Biochemist: The target is a 3'-5' exonuclease domain-containing protein from Alphaproteobacteria, and the binder is a nanobody.

Target sequence: MRFYKNDLPSELLTDEVLSKPVAIDTETTGLSHVHHRLCLVQLCWGDGVCHLVQIDRKLQPAPNLIKLLRQDSDKLFHFARFDVARLYQTFGVLPLGFIYCTKIASRIARTSTDRHSLGELTRSLLGIDISKAEQSSYWGAEVLTDSQKSYAAADVLYLHQIRDKLNQMMEREGLYDLFKVTCDFIRGRVLLDAAGYQIDIFAHHIPRSFG

Starting nanobody: EVQLLESGGGLVQPGGSLRLSCAASGFTILIEFMSWVRQAPGKGPEWVSGILAIGNKIYYADSVQGRFTISRDNSKNTLYLQMNSLRAEDTAVYYCARTALYPGGSPDLDAEIESRGQGTLVTVSS

Co-folded model of the target and the binder:
């Protein structure tokens, strides 16, 4: 596990690294993109090494992270809508390349269950249990604990293997093209989020607000 | 083809005001993070202000906070910078650019900004 403040080191960004699919996750002070900030960006290239970038309360330049996000390589997320929205709100950049969402892939490939959390996928597809202990912890602290860092690293460590399993399932059923078209809308959904459209834009009737 | 055309620069006395414009074509400024960046003679580029119009998010460098106002007209695909209370240290060539968010930082214009205009010169002198 590697830990950095504000940006990735330029030495990490070789042509080989920039061409590979990268697993990405984020941690925030809360779920509201209006009131809560990005605190941590986690990255893994599927090689067992997790990179953690702590984001200062006062946003600093991050040219290396931005360069990575602008590559055509695949970007792997669990629940990409949230993380892509946070990256866009924070850095003003929508990630390029194919945005692969393991939650969408699971919902398409695994219709016999309603359990599509990262923990459930890691357990059911890989036989690995990951902790939820720090899920609701305070990520805005100046110094993160070792428990918080270990939790955050676990959120990206297995995404390449989870992708491979879900791709095999979808390919056996001829569902990959449907999945790909579904993921292509993630950028559109994130733009709707940024414009303040929290509703299901495709719904015939718009439900009454509860909050 | 992406194009940015800055205008509105000129010679002004300290304490004066100018309004810069940037006409954009080939993309929409609504969804891009748009910035004003300046470069004083013999100095590196300095990020001045930025806007992400779709979320009404506006940012200023500390050096211009309270004196400059960034705005846009999405229907004209045009970005503006209203500069008030101008000082000698504001003398620079001002560029409009698509950038990442760099509040308080100095961008690498060659590495970060592939799309920028020719710039417009602002000279603040008595």
């Amino acid at each position: 596990m590697r830990f950095y403040k504000n940006d990735l080191p330029s030495e990490l960004l070789t042509d080989e690294v920039l061409s590979k699919p990268v697993a990405i996750d984020t941690e925030t002070t809360g779920l509201s993109h209006v009131h809560h900030r990005l605190c941590l960006v986690q990255l893994c290239w599927g090689d067992g090494v997790c990179h953690l970038v702590q984001i200062d309360r006062k946003l600093q330049p991050a040219p290396n992270l931005i360069k990575l996000l602008r590559q055509d390589s695949d970007k792997l997320f669990h629940f990409a809508r949230f993380d892509v929205a946070r990256l866009y709100q924070t850095f003003g950049v929508l990630p390029l390349g194919f945005i692969y969402c393991t939650k969408i892939a699971s919902r398409i490939a695994r219709t016999s269950t309603d359990r599509h959390s990262l923990g459930e996928l890691t357990r059911s597809l890989l036989g690995i249990d990951i902790s939820k202990a720090e899920q609701s912890s305070y990520w805005g602290a100046e110094v993160l604990t070792d428990s918080q860092k270990s939790y955050a690293a676990a959120d990206v460590l297995y995404l390449h293997q989870i992708r491979d399993k879900l791709n095999q399932m979808m390919e056996r059923e001829g569902l990959y093209d449907l999945f790909k078209v579904t993921c292509d809308f993630i950028r559109g959904r994130v733009l709707l989020d940024a414009a303040g459209y929290q509703i299901d834009i495709f719904a015939h009737h718009i439900p009454r607000s509860f909050g | 083809e992406v194009q940015l055309l800055e205008s509105g620069g000129g010679l002004v006395q300290p304490g004066g005001s100018l309004r810069l414009s940037c006409a954009a074509s080939g993309f929409t400024i609504l969804i891009e993070f748009m910035s004003w960046v300046r470069q004083a003679p013999g100095k590196g580029p300095e990020w001045v202000s930025g806007i992400l119009a779709i979320g009404n998010k506006i940012y200023y460098a500390d050096s211009v906070q309270g004196r400059f106002t960034i705005s846009r007209d999405n229907s004209k695909n045009t970005l503006y910078l209203q500069m008030n209370s101008l000082r000698a240290e504001d003398t620079a060539v001002y560029y409009c650019a698509r950038t990442a968010l760099y509040p308080g930082g100095s961008p690498d214009l060659d590495a970060e900004i592939e799309s920028r205009g020719q710039g417009t010169l602002v000279t603040v002198s008595s």

What is the site like?

Structural biologist: It is largely nonpolar. The target presents a stretch from Leu59 to Pro63, helical Ile66 and Arg70, a segment from Tyr88 to Val93, and helical Leu191, Ala194 and Ala195. The structures are computed, and every outcome comes from comparing predicted interfaces, with nothing measured.

Biochemist: What does L101P do in the nanobody's CDR3?

Structural biologist: It is predicted to destabilize the complex, so the start remains the incumbent, our best design so far. Leu101 rests against target Phe91, and their backbones share a hydrogen bond. With proline, no reliable binding arrangement emerges. Proline lacks an amide hydrogen and restricts the backbone, either of which could disrupt that pairing.

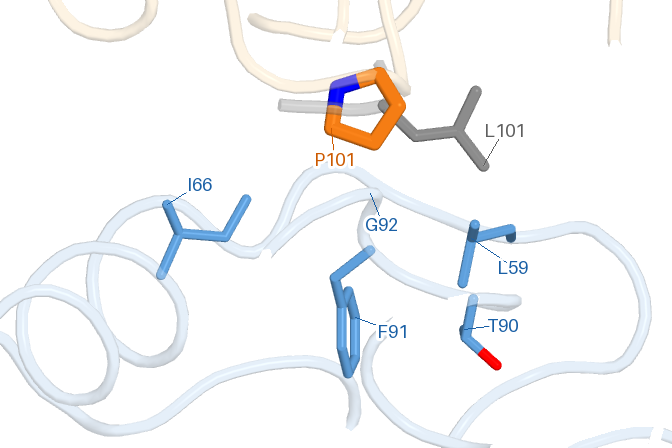
L101P is shown with the old side chain in gray, the new one in orange, and target residues including Thr90, Phe91 and Gly92 in blue. In every panel, a dashed line is a polar contact in that particular model; the text follows the consensus of the predictions, so the two can differ.

Biochemist: And Y102I, next door?

Structural biologist: This replacement is also predicted to destabilize the complex and is dropped. Tyr102 lies against target Pro61, whereas the isoleucine design cannot be placed with confidence. A flat aromatic ring may suit the proline better than a branched chain does.

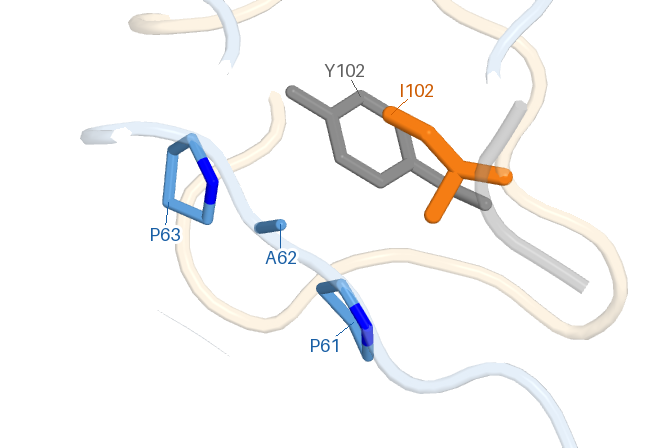
Y102I is shown with target Pro61, Ala62 and Pro63.

Biochemist: What about E114F, further along CDR3?

Structural biologist: It is predicted to stabilize the complex, and this design becomes the incumbent. Glu114 has no consistent partner, but phenylalanine reaches target Ile66, Arg70 and Val93. Covering that patch probably outweighs any repulsion from binder Arg98, which now sits near target Arg70.

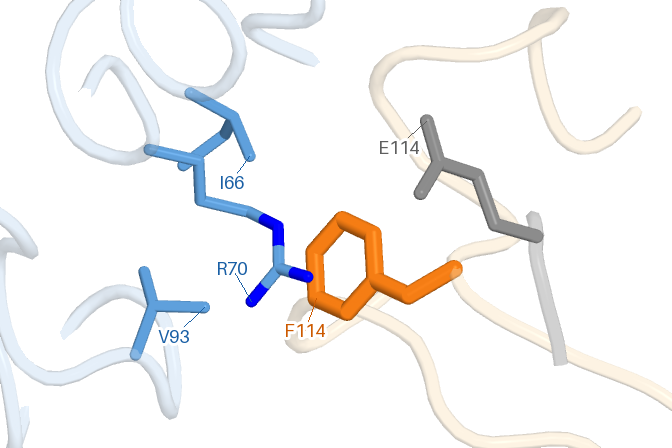
E114F is shown with target Ile66, Arg70 and Val93, the old binder superimposed on the new pose.

Biochemist: How does F33A fare in CDR1?

Structural biologist: The prediction is a large destabilization, so Phe33 stays. It only grazes target Gly92, yet with alanine the nanobody's placement becomes uncertain. So light a contact does not explain the loss; perhaps the side chain also supports the binder's own loops.

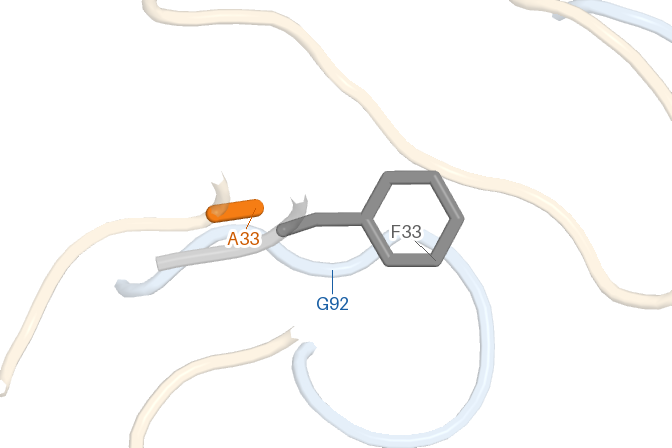
F33A is shown with target Gly92.

Biochemist: What happens with G55I in CDR2?

Structural biologist: The complex is predicted to be stabilized, and Ile55 is carried forward. Glycine just brushes target Ala194, while isoleucine settles against both Ala194 and Gln89. The added side chain plausibly buries surface that glycine leaves open.

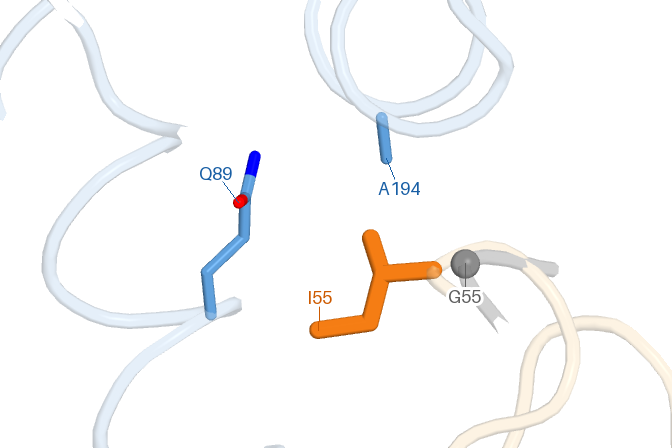
G55I is shown with target Gln89 and Ala194.

Biochemist: Back in CDR3, what does E112Y do?

Structural biologist: It is predicted to stabilize the complex greatly and joins the incumbent. Glu112, which forms a salt bridge with target Arg70 in the starting design, by now just lies against Pro63. Tyrosine keeps that contact, adds target Ile66 and hydrogen-bonds to the backbone of Ala62. Its ring seems to suit the nonpolar surface, while its hydroxyl can satisfy a polar backbone group.

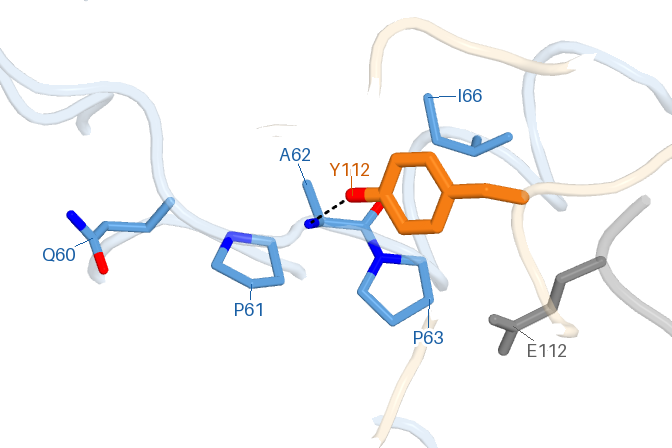
E112Y is shown with target residues including Ala62, Pro63 and Ile66.

Biochemist: And I31H in CDR1?

Structural biologist: Histidine is predicted to destabilize the complex, so Ile31 is retained. Both residues touch target Leu191 and hydrogen-bond through their backbone to Tyr88, so the contacts do not distinguish them. The more polar histidine may be a poorer partner for leucine.

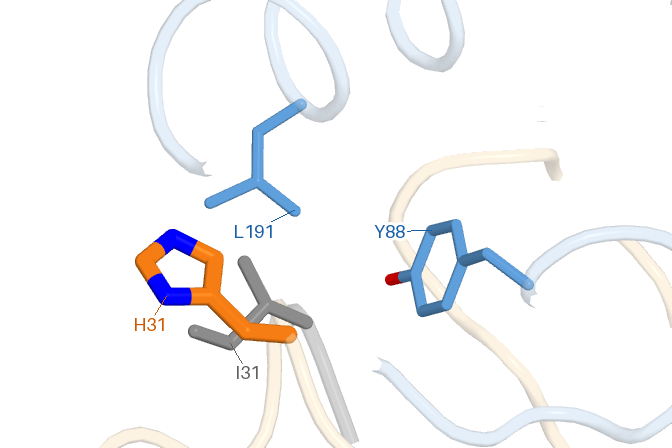
I31H is shown with target Tyr88 and Leu191.

Biochemist: What does an aromatic ring do in CDR2, with I55F?

Structural biologist: Predicted stability is essentially unchanged, and the incumbent stands. In that design Ile55 now contacts only target Ala194. Phenylalanine also reaches Tyr88 and Gln89, but touching more residues brings no evident benefit.

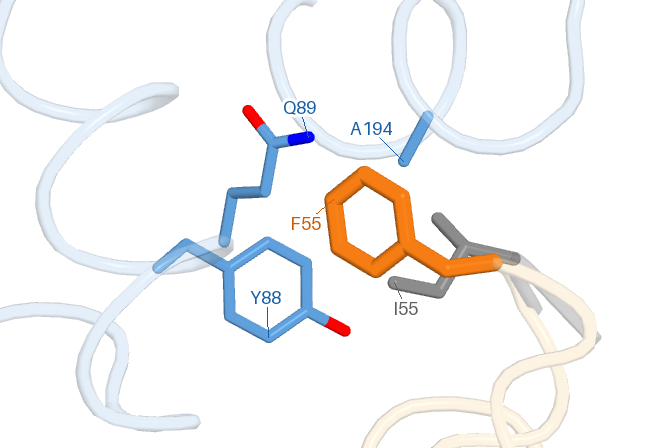
I55F is shown with target Tyr88, Gln89 and Ala194.

Biochemist: How about F33V in CDR1?

Structural biologist: Valine is predicted to stabilize the complex, giving a new incumbent. Both side chains sit against target Gly92, and with valine, binder Leu101 meets Gly92 too. Given the alanine result, I infer that this position needs some bulk, and that compact valine supplies it while letting the neighbouring loop fit better than phenylalanine does.

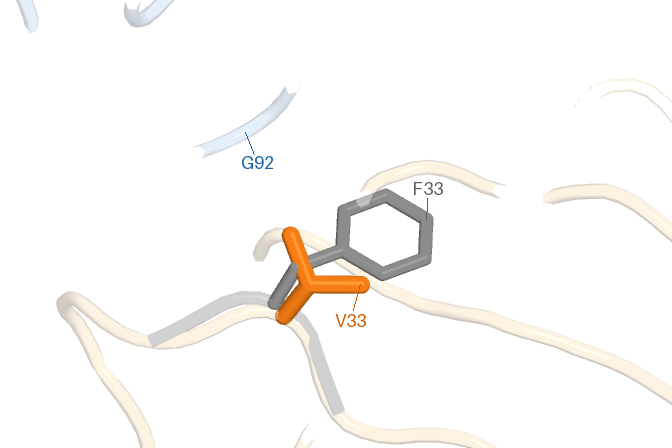
F33V is shown with target Gly92.

Biochemist: What comes of D108F in CDR3?

Structural biologist: It is predicted to be about neutral, so Asp108 remains. Aspartate touches target Pro63, and phenylalanine touches Pro61 as well. Neither the charge nor the extra ring contact appears decisive here.

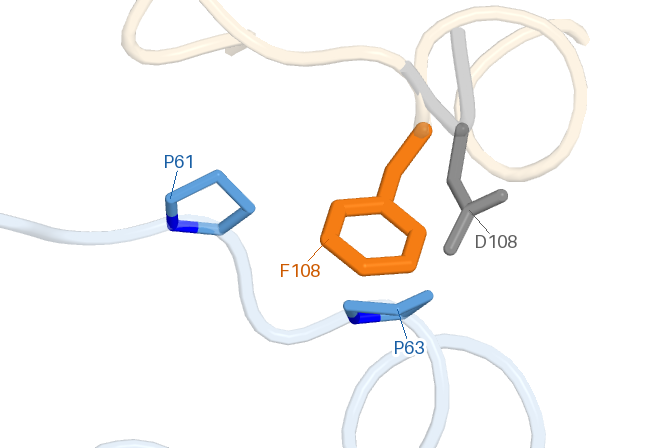
D108F is shown with target Pro61 and Pro63.

Biochemist: And G104T, in the same loop?

Structural biologist: The complex is predicted to be about as stable as before, and the replacement is not kept. Gly104 only skims target Pro61, and threonine finds no lasting contact. Binder Pro103 also loses touch with Pro61, at no apparent net cost.

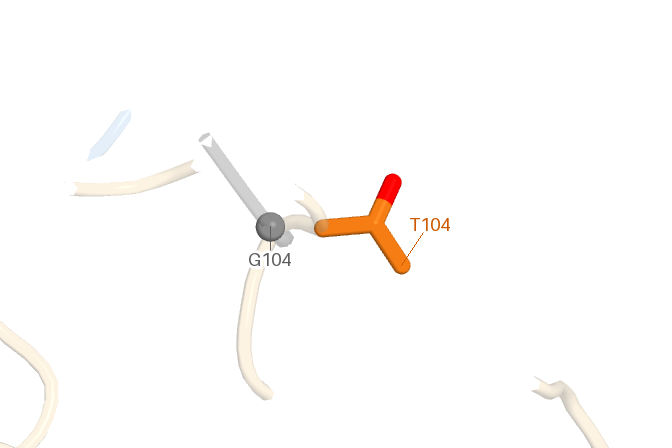
G104T is shown with no target residue near enough to draw.

Biochemist: What does A100T do, also in CDR3?

Structural biologist: It is predicted to destabilize the complex severely, so Ala100 stays. Alanine sits against target Ile66. Threonine adds Val93, and binder Lys57 gains a hydrogen bond to the backbone of target Gln89. Those gains do not account for the outcome. Possibly the branched side chain crowds a tight space or buries its hydroxyl without a partner.

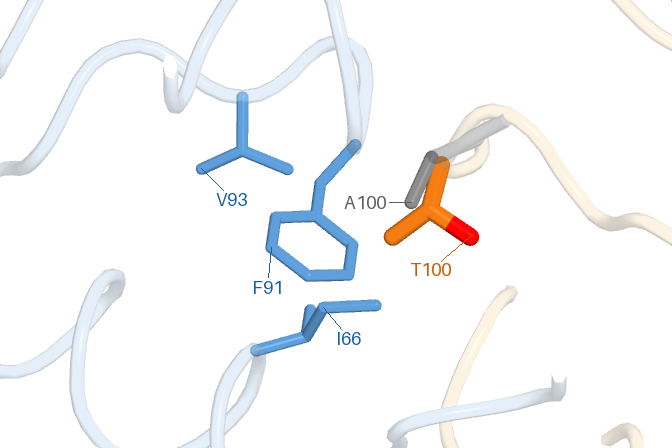
A100T is shown with target Ile66, Phe91 and Val93.

Biochemist: What about a flexible side chain in CDR2, with I55M?

Structural biologist: No appreciable change in stability is predicted, and the incumbent keeps Ile55. Methionine extends the contact from target Ala194 to Tyr88 and Gln89, and binder Lys57 again bonds to the Gln89 backbone. With isoleucine, phenylalanine and methionine level, this position seems to welcome nonpolar bulk of various shapes.

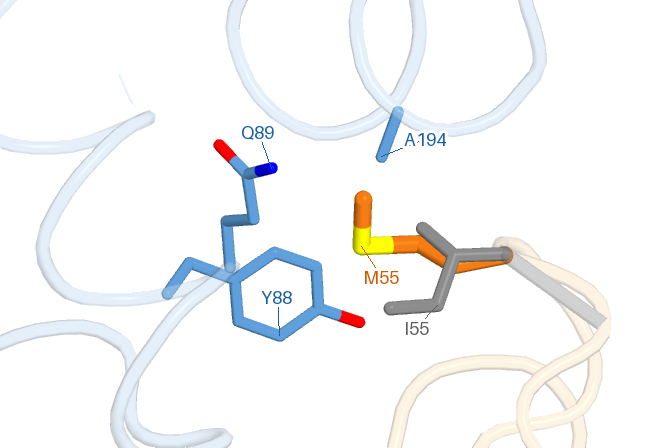
I55M is shown with target Tyr88, Gln89 and Ala194.

Biochemist: How does Y112G fare in CDR3?

Structural biologist: A large destabilization is predicted, and the design is set aside. In the incumbent, Tyr112 covers target Pro61, Pro63 and Ile66 and bonds to the Ala62 backbone; glycine keeps none of this. Although binder Tyr102 picks up target Pro61, binder Pro103 loses it and Leu101 loses target Gly92, suggesting that Tyr112 also helps position the loop.

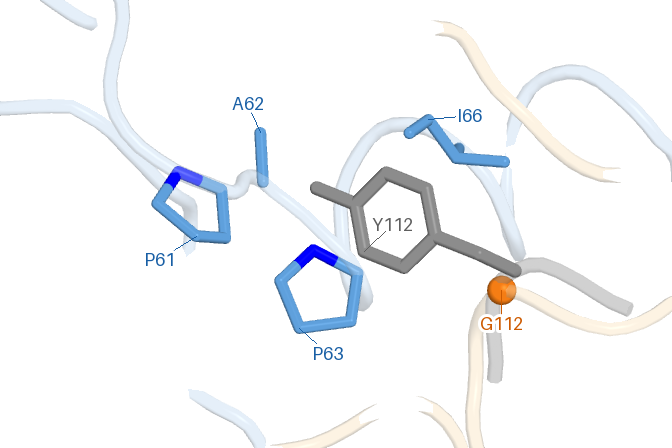
Y112G is shown with target Pro61, Ala62, Pro63 and Ile66.

Biochemist: And Y112V at the same position?

Structural biologist: Valine is predicted to destabilize the complex, so tyrosine stays. Contact with target Pro63 and Ile66 survives, but Pro61 and the Ala62 hydrogen bond are lost. New contacts from binder Ile55 and Lys57 to target Gln89 do not make up the difference. Valine probably fares better than glycine because it preserves part of the nonpolar cover.

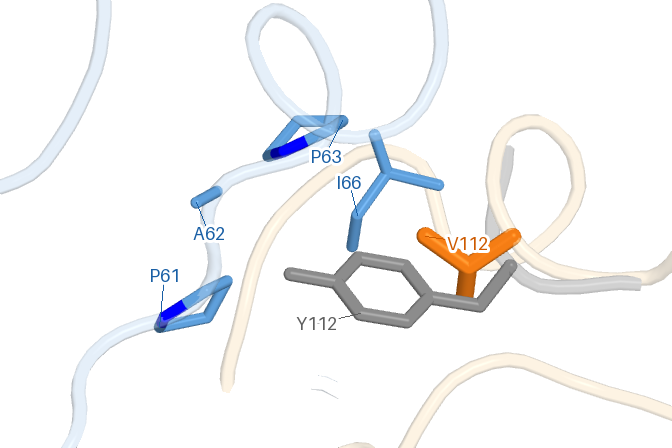
Y112V is shown with target Pro61, Ala62, Pro63 and Ile66.

Biochemist: Which design ranks highest overall?

Structural biologist: The one carrying F33V, G55I, E112Y and E114F. Together they are predicted to stabilize the complex greatly relative to the start, and the interface is modelled with confidence.

Its sequence: EVQLLESGGGLVQPGGSLRLSCAASGFTILIEVMSWVRQAPGKGPEWVSGILAIINKIYYADSVQGRFTISRDNSKNTLYLQMNSLRAEDTAVYYCARTALYPGGSPDLDAYIFSRGQGTLVTVSS

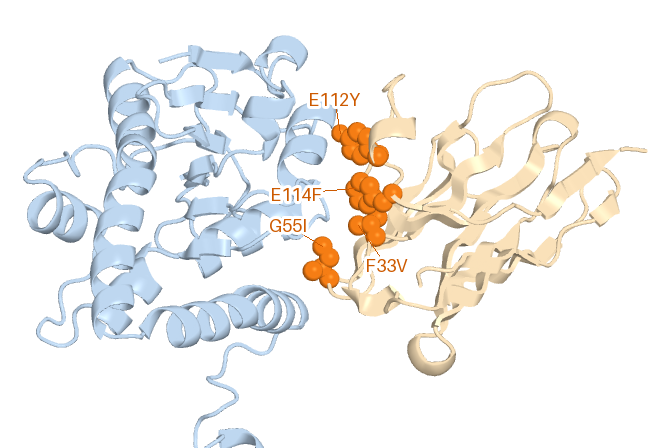
The whole final complex is shown with the target in pale blue, the binder in pale orange, and side chains that differ from the start as orange spheres.

Biochemist: So what does this target want from a binder?

Structural biologist: The predictions favor nonpolar cover with a few hydrogen bonds involving backbone. In CDR3, that means tyrosine at 112, spanning target Pro61, Pro63 and Ile66 while bonding to Ala62, and phenylalanine at 114 against target Ile66, Arg70 and Val93. They also favor a small alanine at 100, leucine at 101 pairing its backbone with target Phe91, and tyrosine over isoleucine at 102, although Tyr102 has no steady target contact in the final design.

In CDR1, they favor isoleucine at 31 beside target Leu191 and medium-sized valine at 33 against Gly92. In CDR2, Leu52 and Ile54 contact target Tyr88 but are untested, while 55 accepts several sizeable nonpolar residues.

The binder choices to avoid are alanine at 33, threonine at 100 and glycine or glutamate at 112, followed by proline at 101, histidine at 31 and valine at 112. Extra contacts alone, as with phenylalanine at 55 or 108, do not ensure a gain in predicted stability.